# Side-chain substitutions in a minibinder against Immunity protein 53

The target is Immunity protein 53 of an Actinomycetes polymorphic toxin system, or possibly one domain of it: MIRFDLAEFAAAVHRCAPRWERAGIRWTLTFGPEYDKPAAWVDCETGDSTGHLIVWTSGEAELDTADLTTGIVHPTHYDLTGPQELHTCLDELTNRLTGTV

The starting design is an 89-residue minibinder: MSEEEAVKRIFKELKKKLKRKIEEAYSKGIPPVGFFYLIGLVAARQPGKDLKSVYERLEEAFEEGVEKGEFDYEKLDELFDELIEILEQ

The site is a β-sheet face with its adjoining loops. At one end, the target presents Trp41, Ile54 and Trp56 near the acidic Glu60, Glu62 and Asp64. At the other lie its Ala66, Leu68 and Val73, and the turn following Glu45. The binder covers this face with helices 1 and 2 and the loop between them.

All structures and binding outcomes here are computational predictions, not measurements. Each candidate is compared with the parent sequence, meaning the best design up to that point.

## Candidate 1

In the binder, Lys21 changes to Arg, Lys28 to Asp, Leu38 to Tyr and Arg45 to Asn. In the parent, Lys28 rests on target His77, Leu38 covers the strand around target Thr65, and Arg45 pairs with target Glu45 while hydrogen bonding to the turn beyond it.

The calculation strongly disfavors this candidate. Arg21 pairs with target Glu62 and Tyr38 stays on the sheet, but Asp28 loses contact and Asn45 reaches only target Glu45. Removing positive charges from beside an acidic surface is a plausible cause.

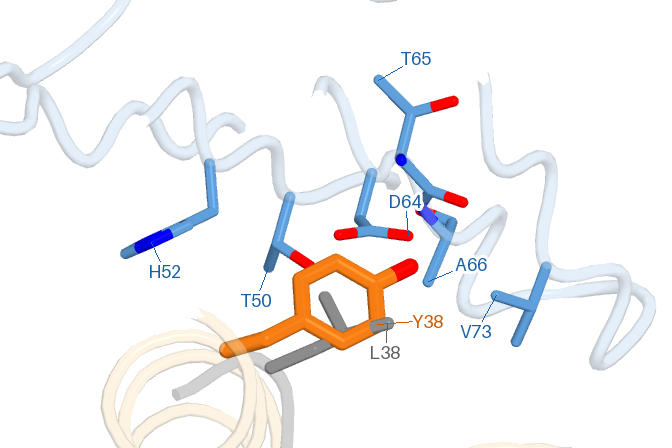
Binder Leu38 to Tyr near target His52, Asp64 and Ala66, with the old side chain gray, the new one orange and target residues blue. Here and below, any dashes link polar atoms that lie close in one sampled model; some don't hold up in repeat predictions, and the text doesn't count them.

## Candidate 2

The substitutions are Ala25 to Asn, Lys28 to Arg and Val33 to Ile. Ala25 has no lasting partner, Lys28 meets target His77, and Val33 lies against target Trp56.

Predicted affinity is higher, and this becomes the parent sequence. Target Glu62 now accepts a hydrogen bond from Asn25 and forms salt bridges with Arg28 and the unchanged Lys21. The extra carbon of Ile33 extends its packing to target Ile54. Charge pairing and hydrophobic burial may both contribute.

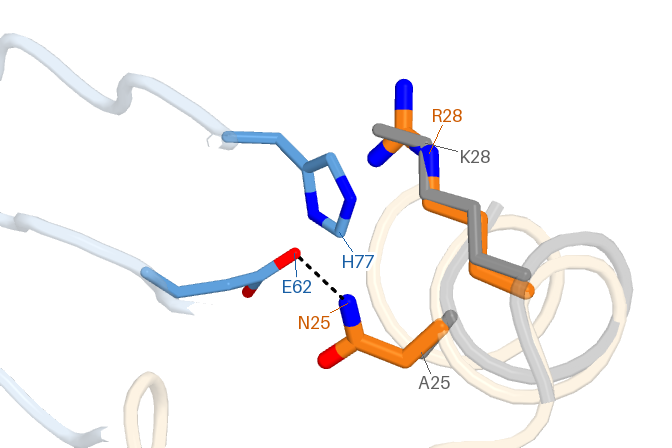
Binder Lys28 to Arg and Ala25 to Asn, with target Glu62 and His77.

## Candidate 3

Glu3 changes to Arg, Phe36 to Val and Tyr37 to Leu. Glu3 grazes target Gly47 and Leu68, Phe36 has no regular contact, and Tyr37 lies on target Trp41 and His52.

The combination is predicted to be neutral, so the parent stays. Arg3 gains backbone hydrogen bonds and a salt bridge to target Asp48, while Leu37 keeps target Trp41 but loses His52. The gains and losses may cancel.

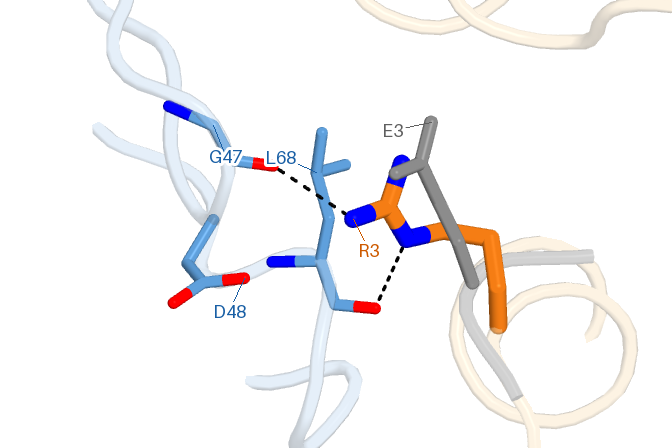
Binder Glu3 to Arg beside target Gly47, Asp48 and Leu68.

## Candidate 4

Here the peripheral Glu3 changes to Asp, Ile10 to Phe and Leu41 to Asn. Ile10 covers target Ala66, Gly71 and Val73, and Leu41 touches target Asp43 and Thr50.

Predicted affinity is essentially unchanged, and the parent is retained. Phe10 covers the same patch, and Asn41 hydrogen bonds to target Asp43. Position 10 seems to have room for a larger hydrophobic group.

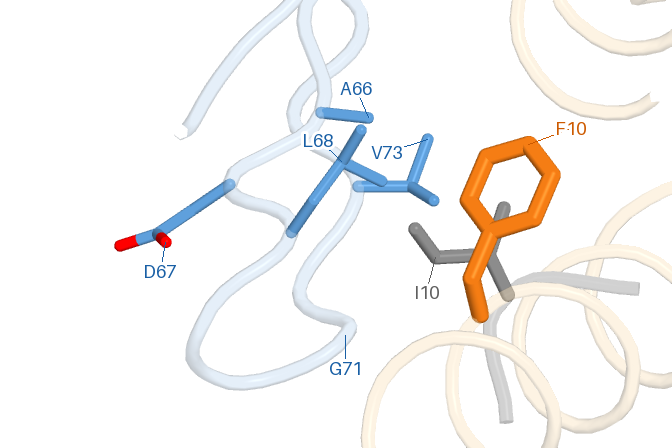
Binder Ile10 to Phe with target Ala66, Gly71 and Val73.

## Candidate 5

Glu3 to Asp now accompanies Arg28 to Glu and Ile30 to Val. Arg28 pairs with target Glu62, and Ile30, in the connecting loop, nestles among target Lys37, Trp56, Glu60 and Glu62.

The predicted effect is strongly negative, and no reliable binding arrangement emerges. Glu28 would probably repel target Glu62, and valine may underfill the space at position 30.

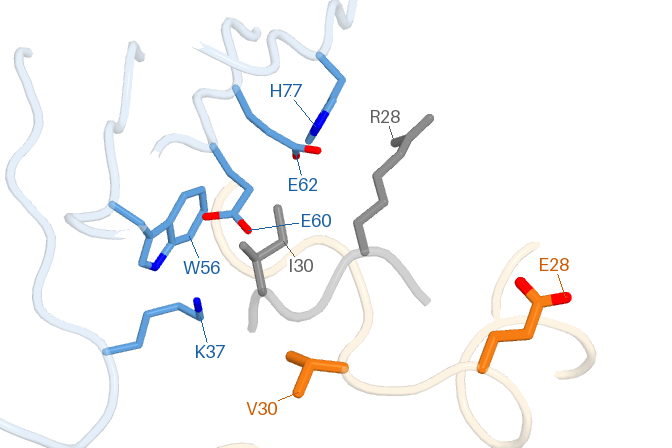
Binder Ile30 to Val and Arg28 to Glu, overlaid on the parent's pose near target Trp56, Glu62 and His77.

## Candidate 6

Glu4 changes to Arg, Glu13 to Gln and Phe35 to Met. Neither glutamate, both in helix 1, holds a target contact, and Phe35 only brushes target Asp64.

This candidate is predicted to bind more tightly and becomes the parent sequence. Gln13 hydrogen bonds to the backbone of target Gly71 and Val73, while Arg4 and Met35 add no contacts. Unlike a carboxylate, an amide can both donate and accept hydrogen bonds, so it suits exposed backbone. That is a likely explanation, though Gln13 is not tested alone.

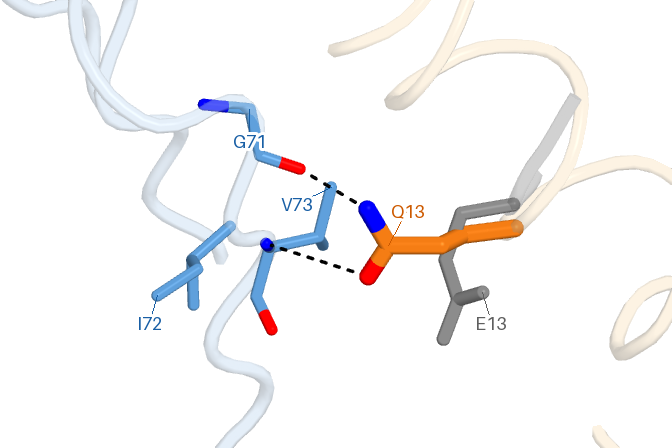
Binder Glu13 to Gln alongside target Gly71, Ile72 and Val73.

## Candidate 7

The substitutions are Glu3 to Asp, Arg9 to His and Ile30 to Leu. Arg9 hydrogen bonds to the backbone of target Thr70, and Ile30 occupies its niche by target Trp56.

Predicted affinity is much lower. His9 lacks the backbone bond, Leu30 misses target Glu62, and binder Ile33 leaves target Trp56. Leucine matches isoleucine in size, so branching may matter at position 30, although the loss at position 9 could also be responsible.

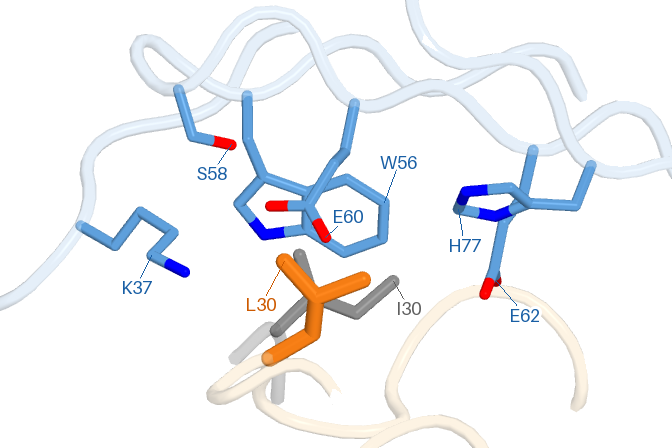
Binder Ile30 to Leu among target Lys37, Trp56, Glu60 and Glu62.

## Candidate 8

Ile10 changes to Asp, Lys21 to Gly, Tyr37 to Phe and Arg45 to Gln. Their target partners include Val73, Glu62, Trp41 and Glu45, respectively.

The set is predicted to be highly deleterious, and the binder cannot be placed with confidence. Plausibly, Asp10 puts charge on a nonpolar patch, glycine destabilizes helix 1, and Gln45 forfeits a salt bridge.

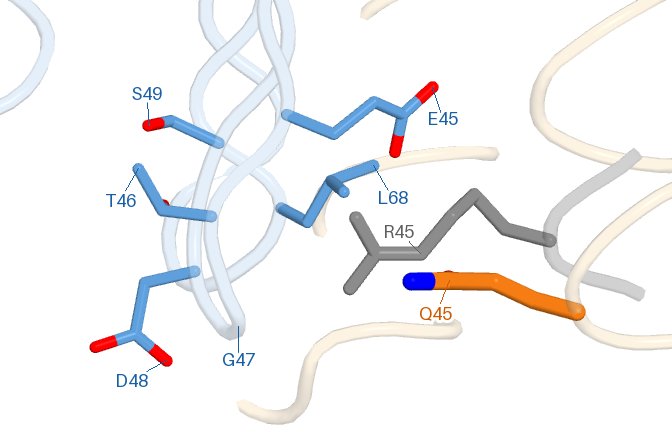
Binder Arg45 to Gln, overlaid on the parent's pose near target Glu45, Thr46 and Gly47.

## Candidate 9

This candidate combines Glu3 to Asp, Ile10 to Met and Leu38 to Phe. Ile10 and Leu38 both touch target Ala66, from different helices.

It is predicted to bind more weakly. Phe38 spreads onto target His52 and Val73, but Met10 loses target Ala66, and the start of the binder loses contacts with target Leu68 and Thr70. The ring may crowd helix 1: broader contact at one position need not improve the whole interface.

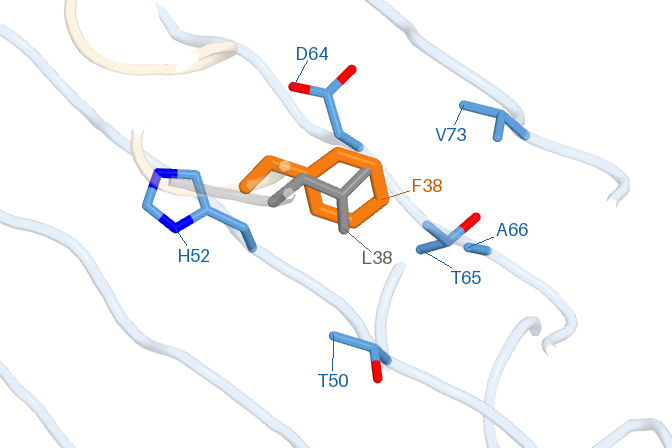
Binder Leu38 to Phe over target His52, Asp64, Ala66 and Val73.

## Candidate 10

Glu3 changes to Trp, Leu14 to Tyr, Arg28 to Leu and Arg45 to Ala. Leu14 touches target Val73, Arg28 meets target His77, and Arg45 holds the target's Glu45 turn.

The calculation heavily disfavors the result and finds no dependable placement. Alanine can make none of the polar side-chain bonds of Arg45, which probably contributes.

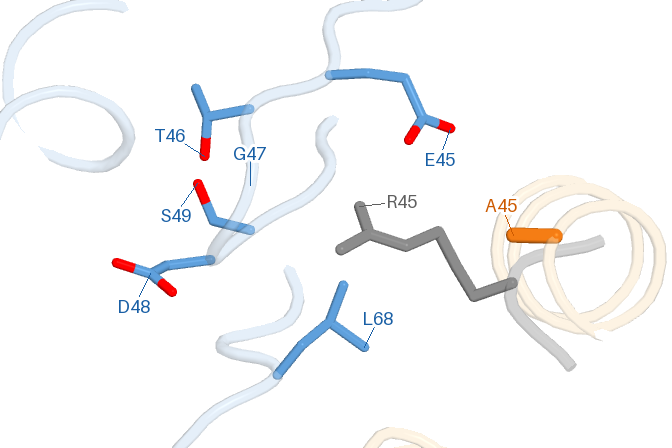
Binder Arg45 to Ala, overlaid on the parent's pose beside target Glu45, Gly47 and Leu68.

## Candidate 11

The substitutions are Ala6 to Ser, Arg28 to Tyr and Ile30 to Tyr. The old side chains lie against target Leu68, His77 and Trp56, respectively.

Predicted binding is far weaker. Ser6 gains backbone hydrogen bonds, but the binder shifts: Tyr30 moves to target Trp41 and Ile54, and Tyr28 meets target Trp56 as binder Pro31 and Ile33 leave it. An aromatic ring may be too bulky for the Ile30 niche.

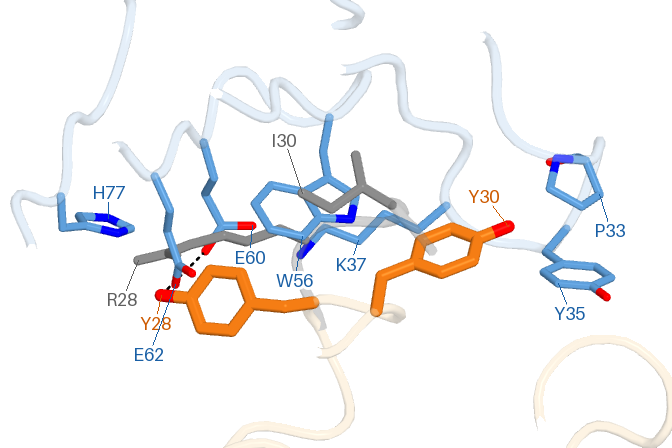
Binder Ile30 to Tyr and Arg28 to Tyr near target Trp56 and His77, with the parent overlaid on the new pose.

## Candidate 12

Met1 changes to Asn, Lys21 to Glu, Pro31 to Ile and Tyr37 to Glu. In that order, they contact target Thr70, Glu62, Trp56 and Trp41.

The predicted effect is about neutral, and the parent stands. Glu21 and Glu37 approach like charges at target Glu62 and Asp43. However, binder Lys17 now pairs with target Glu62 and Asp64, and the Ile31 backbone hydrogen bonds to target Trp56, which may compensate.

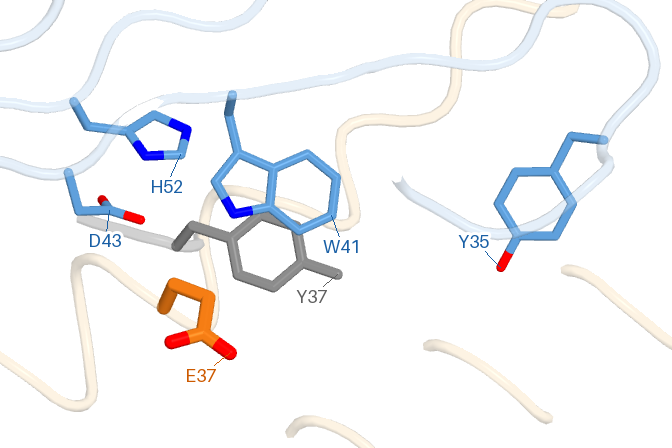
Binder Tyr37 to Glu near target Trp41, Asp43 and His52.

## Candidate 13

Arg28 changes to Thr, Ile30 to Phe, Tyr37 to Met and Leu41 to Lys. Their respective target partners include His77, Trp56, Trp41 and Asp43.

This is predicted to be strongly deleterious. The binder repositions, Phe30 settles on target Pro33, Trp41 and Ile54, and Met37 and Lys41 find no stable partners. The resemblance to candidate 11 again suggests that a ring at position 30 displaces the loop.

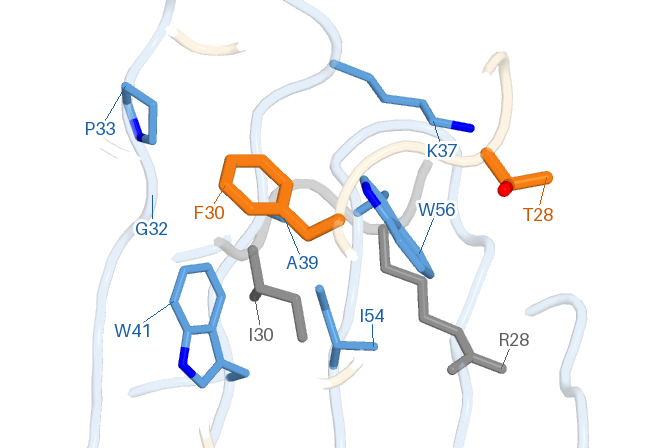
Binder Ile30 to Phe and Arg28 to Thr near target Trp41, Ile54 and Trp56, with the parent overlaid on the new pose.

## Candidate 14

The substitutions are Met1 to Asp, Ile10 to Thr, Leu41 to Gly and Arg45 to Lys. The parent residues touch target Thr70, Val73, Asp43 and Glu45, respectively.

Predicted affinity falls sharply. Lys45 keeps the salt bridge but sits near the positive target Arg26. Asp1 disengages, Thr10 and Gly41 only skim the surface, and binder Arg9 and Gln13 lose their hold on target Gly71. Lost packing may therefore matter as much as the change at position 45.

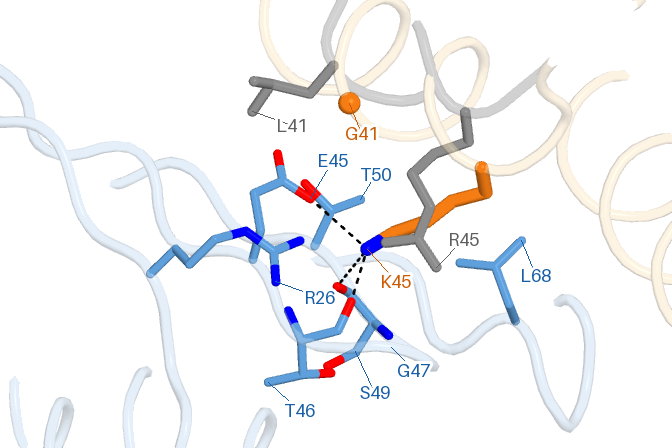
Binder Arg45 to Lys and Leu41 to Gly, with target Arg26, Glu45 and Thr50.

## Candidate 15

Arg9 changes to Phe, Lys21 to Arg, Tyr37 to Trp and Val42 to Ile. The first three engage target Thr70, Glu62 and Trp41, respectively, while Val42 hardly reaches the sheet.

The predicted effect is negative. Arg21 adds a salt bridge to target Asp64, Trp37 keeps the same partners, and Ile42 reaches target Thr50 and Leu68. Yet Phe9 cannot hydrogen bond to target Thr70, and binder Leu14 leaves target Val73. These losses may outweigh the gains, but the contacts give no clear answer.

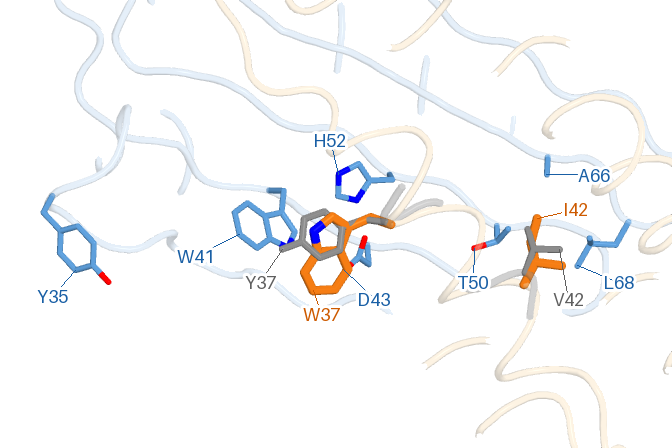
Binder Tyr37 to Trp and Val42 to Ile, with target Trp41, Thr50, His52 and Leu68.

## Candidate 16

Along helix 1, Gln13 changes to Val, Lys21 to Asn and Asn25 to Lys. Gln13 bonds to the target backbone, and the other two engage target Glu62.

The calculation disfavors this candidate. Lys25 takes over the salt bridge to target Glu62, but Val13 and Asn21 make no lasting contact. Since charge pairing survives, the missing Gln13 hydrogen bonds are a likely cause.

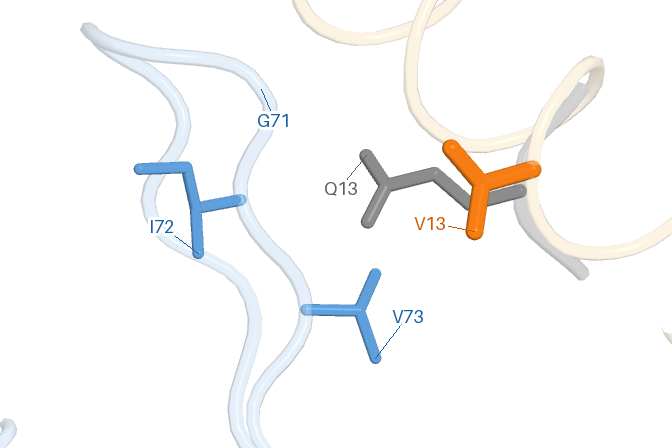
Binder Gln13 to Val beside target Gly71, Ile72 and Val73.

## Candidate 17

Ile30 changes to Val, Pro31 to Arg, Leu38 to Lys and Arg45 to Glu. The loop residues cover target Trp56, Leu38 lies mid-sheet, and Arg45 pairs with target Glu45.

The candidate is predicted to bind much more weakly. The binder moves, leaving Val30 and Glu45 without partners and taking Ile33 off target Ile54 and Trp56. Repulsion at position 45, charge burial at 38 and poorer loop packing could all contribute.

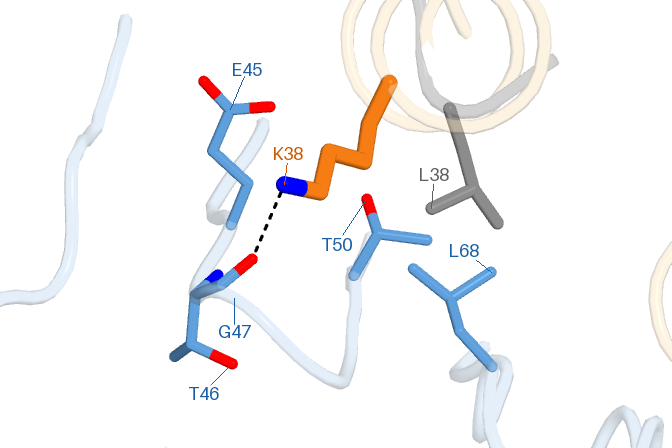
Binder Leu38 to Lys near target Glu45, Thr50 and Leu68, with the parent overlaid on the new pose.

## Candidate 18

The substitutions are Glu3 to Arg, Lys17 to Met, Gln46 to Ile and Lys52 to Glu. Glu3 grazes target Leu68, and the others have no consistent target contact.

The set is predicted to be beneficial and is carried forward. Arg3 hydrogen bonds to the backbone of target Gly47 and lies on target Leu68. Met17 covers target Val73, and binder Met35 reaches target Pro75. Ile46 and Glu52 remain unengaged. Because Arg3 also appears in the neutral candidate 3, the gain may depend on the added packing as well.

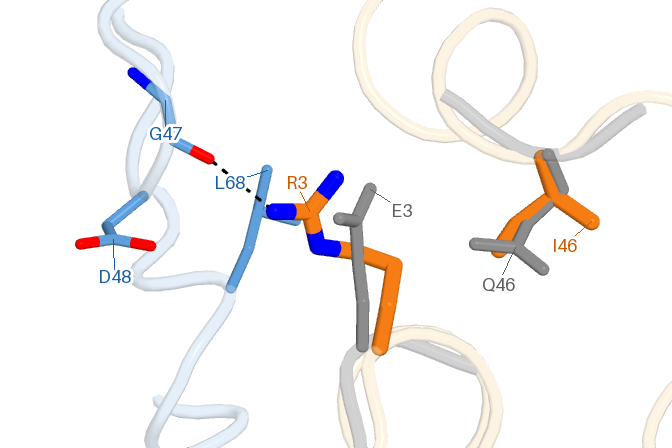
Binder Glu3 to Arg and Gln46 to Ile, with target Gly47, Asp48 and Leu68.

## The resulting design

Candidate 18, which inherits the substitutions of candidates 2 and 6, is the best overall. The calculation strongly favors it over the starting design and models its interface with confidence.

Its sequence is: MSRREAVKRIFKQLKKMLKRKIEENYSRGIPPIGMFYLIGLVAARIPGKDLESVYERLEEAFEEGVEKGEFDYEKLDELFDELIEILEQ

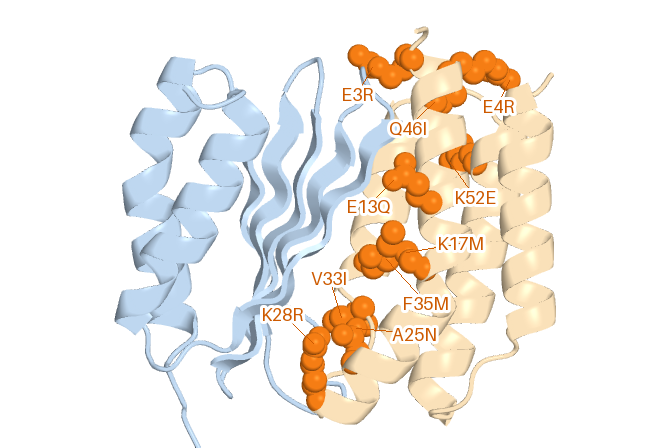
The final complex, with the target pale blue, the binder pale orange and side chains that differ from the start as orange spheres.

## What this target wants from a binder

Substitutions always come in groups here, so preferences at single positions are inferences.

The predictions favor binder Ile30 beside target Trp56, supported by Ile33, along with Leu38 at mid-sheet and Arg45 at the target's Glu45 turn. Every candidate that replaces Ile30, Leu38 or Arg45 is disfavored, even when the new side chain is similar.

Along helix 1, they favor hydrophobic residues at positions 10, 14 and 17 around target Val73, and Gln13 for backbone hydrogen bonds. They also favor Arg9 by target Gly71, Arg28 and Asn25 by target Glu62, and possibly Arg3 by target Gly47. Binder positions 1, 21, 31, 37 and 41 look more adaptable, since each changes in a neutral candidate.

The predictions argue against aromatic rings at binder positions 30 and 38, acidic residues at 28 and 45, and small polar residues at 10. They also caution against gaining contacts in one place while loosening the connecting loop or helix 1.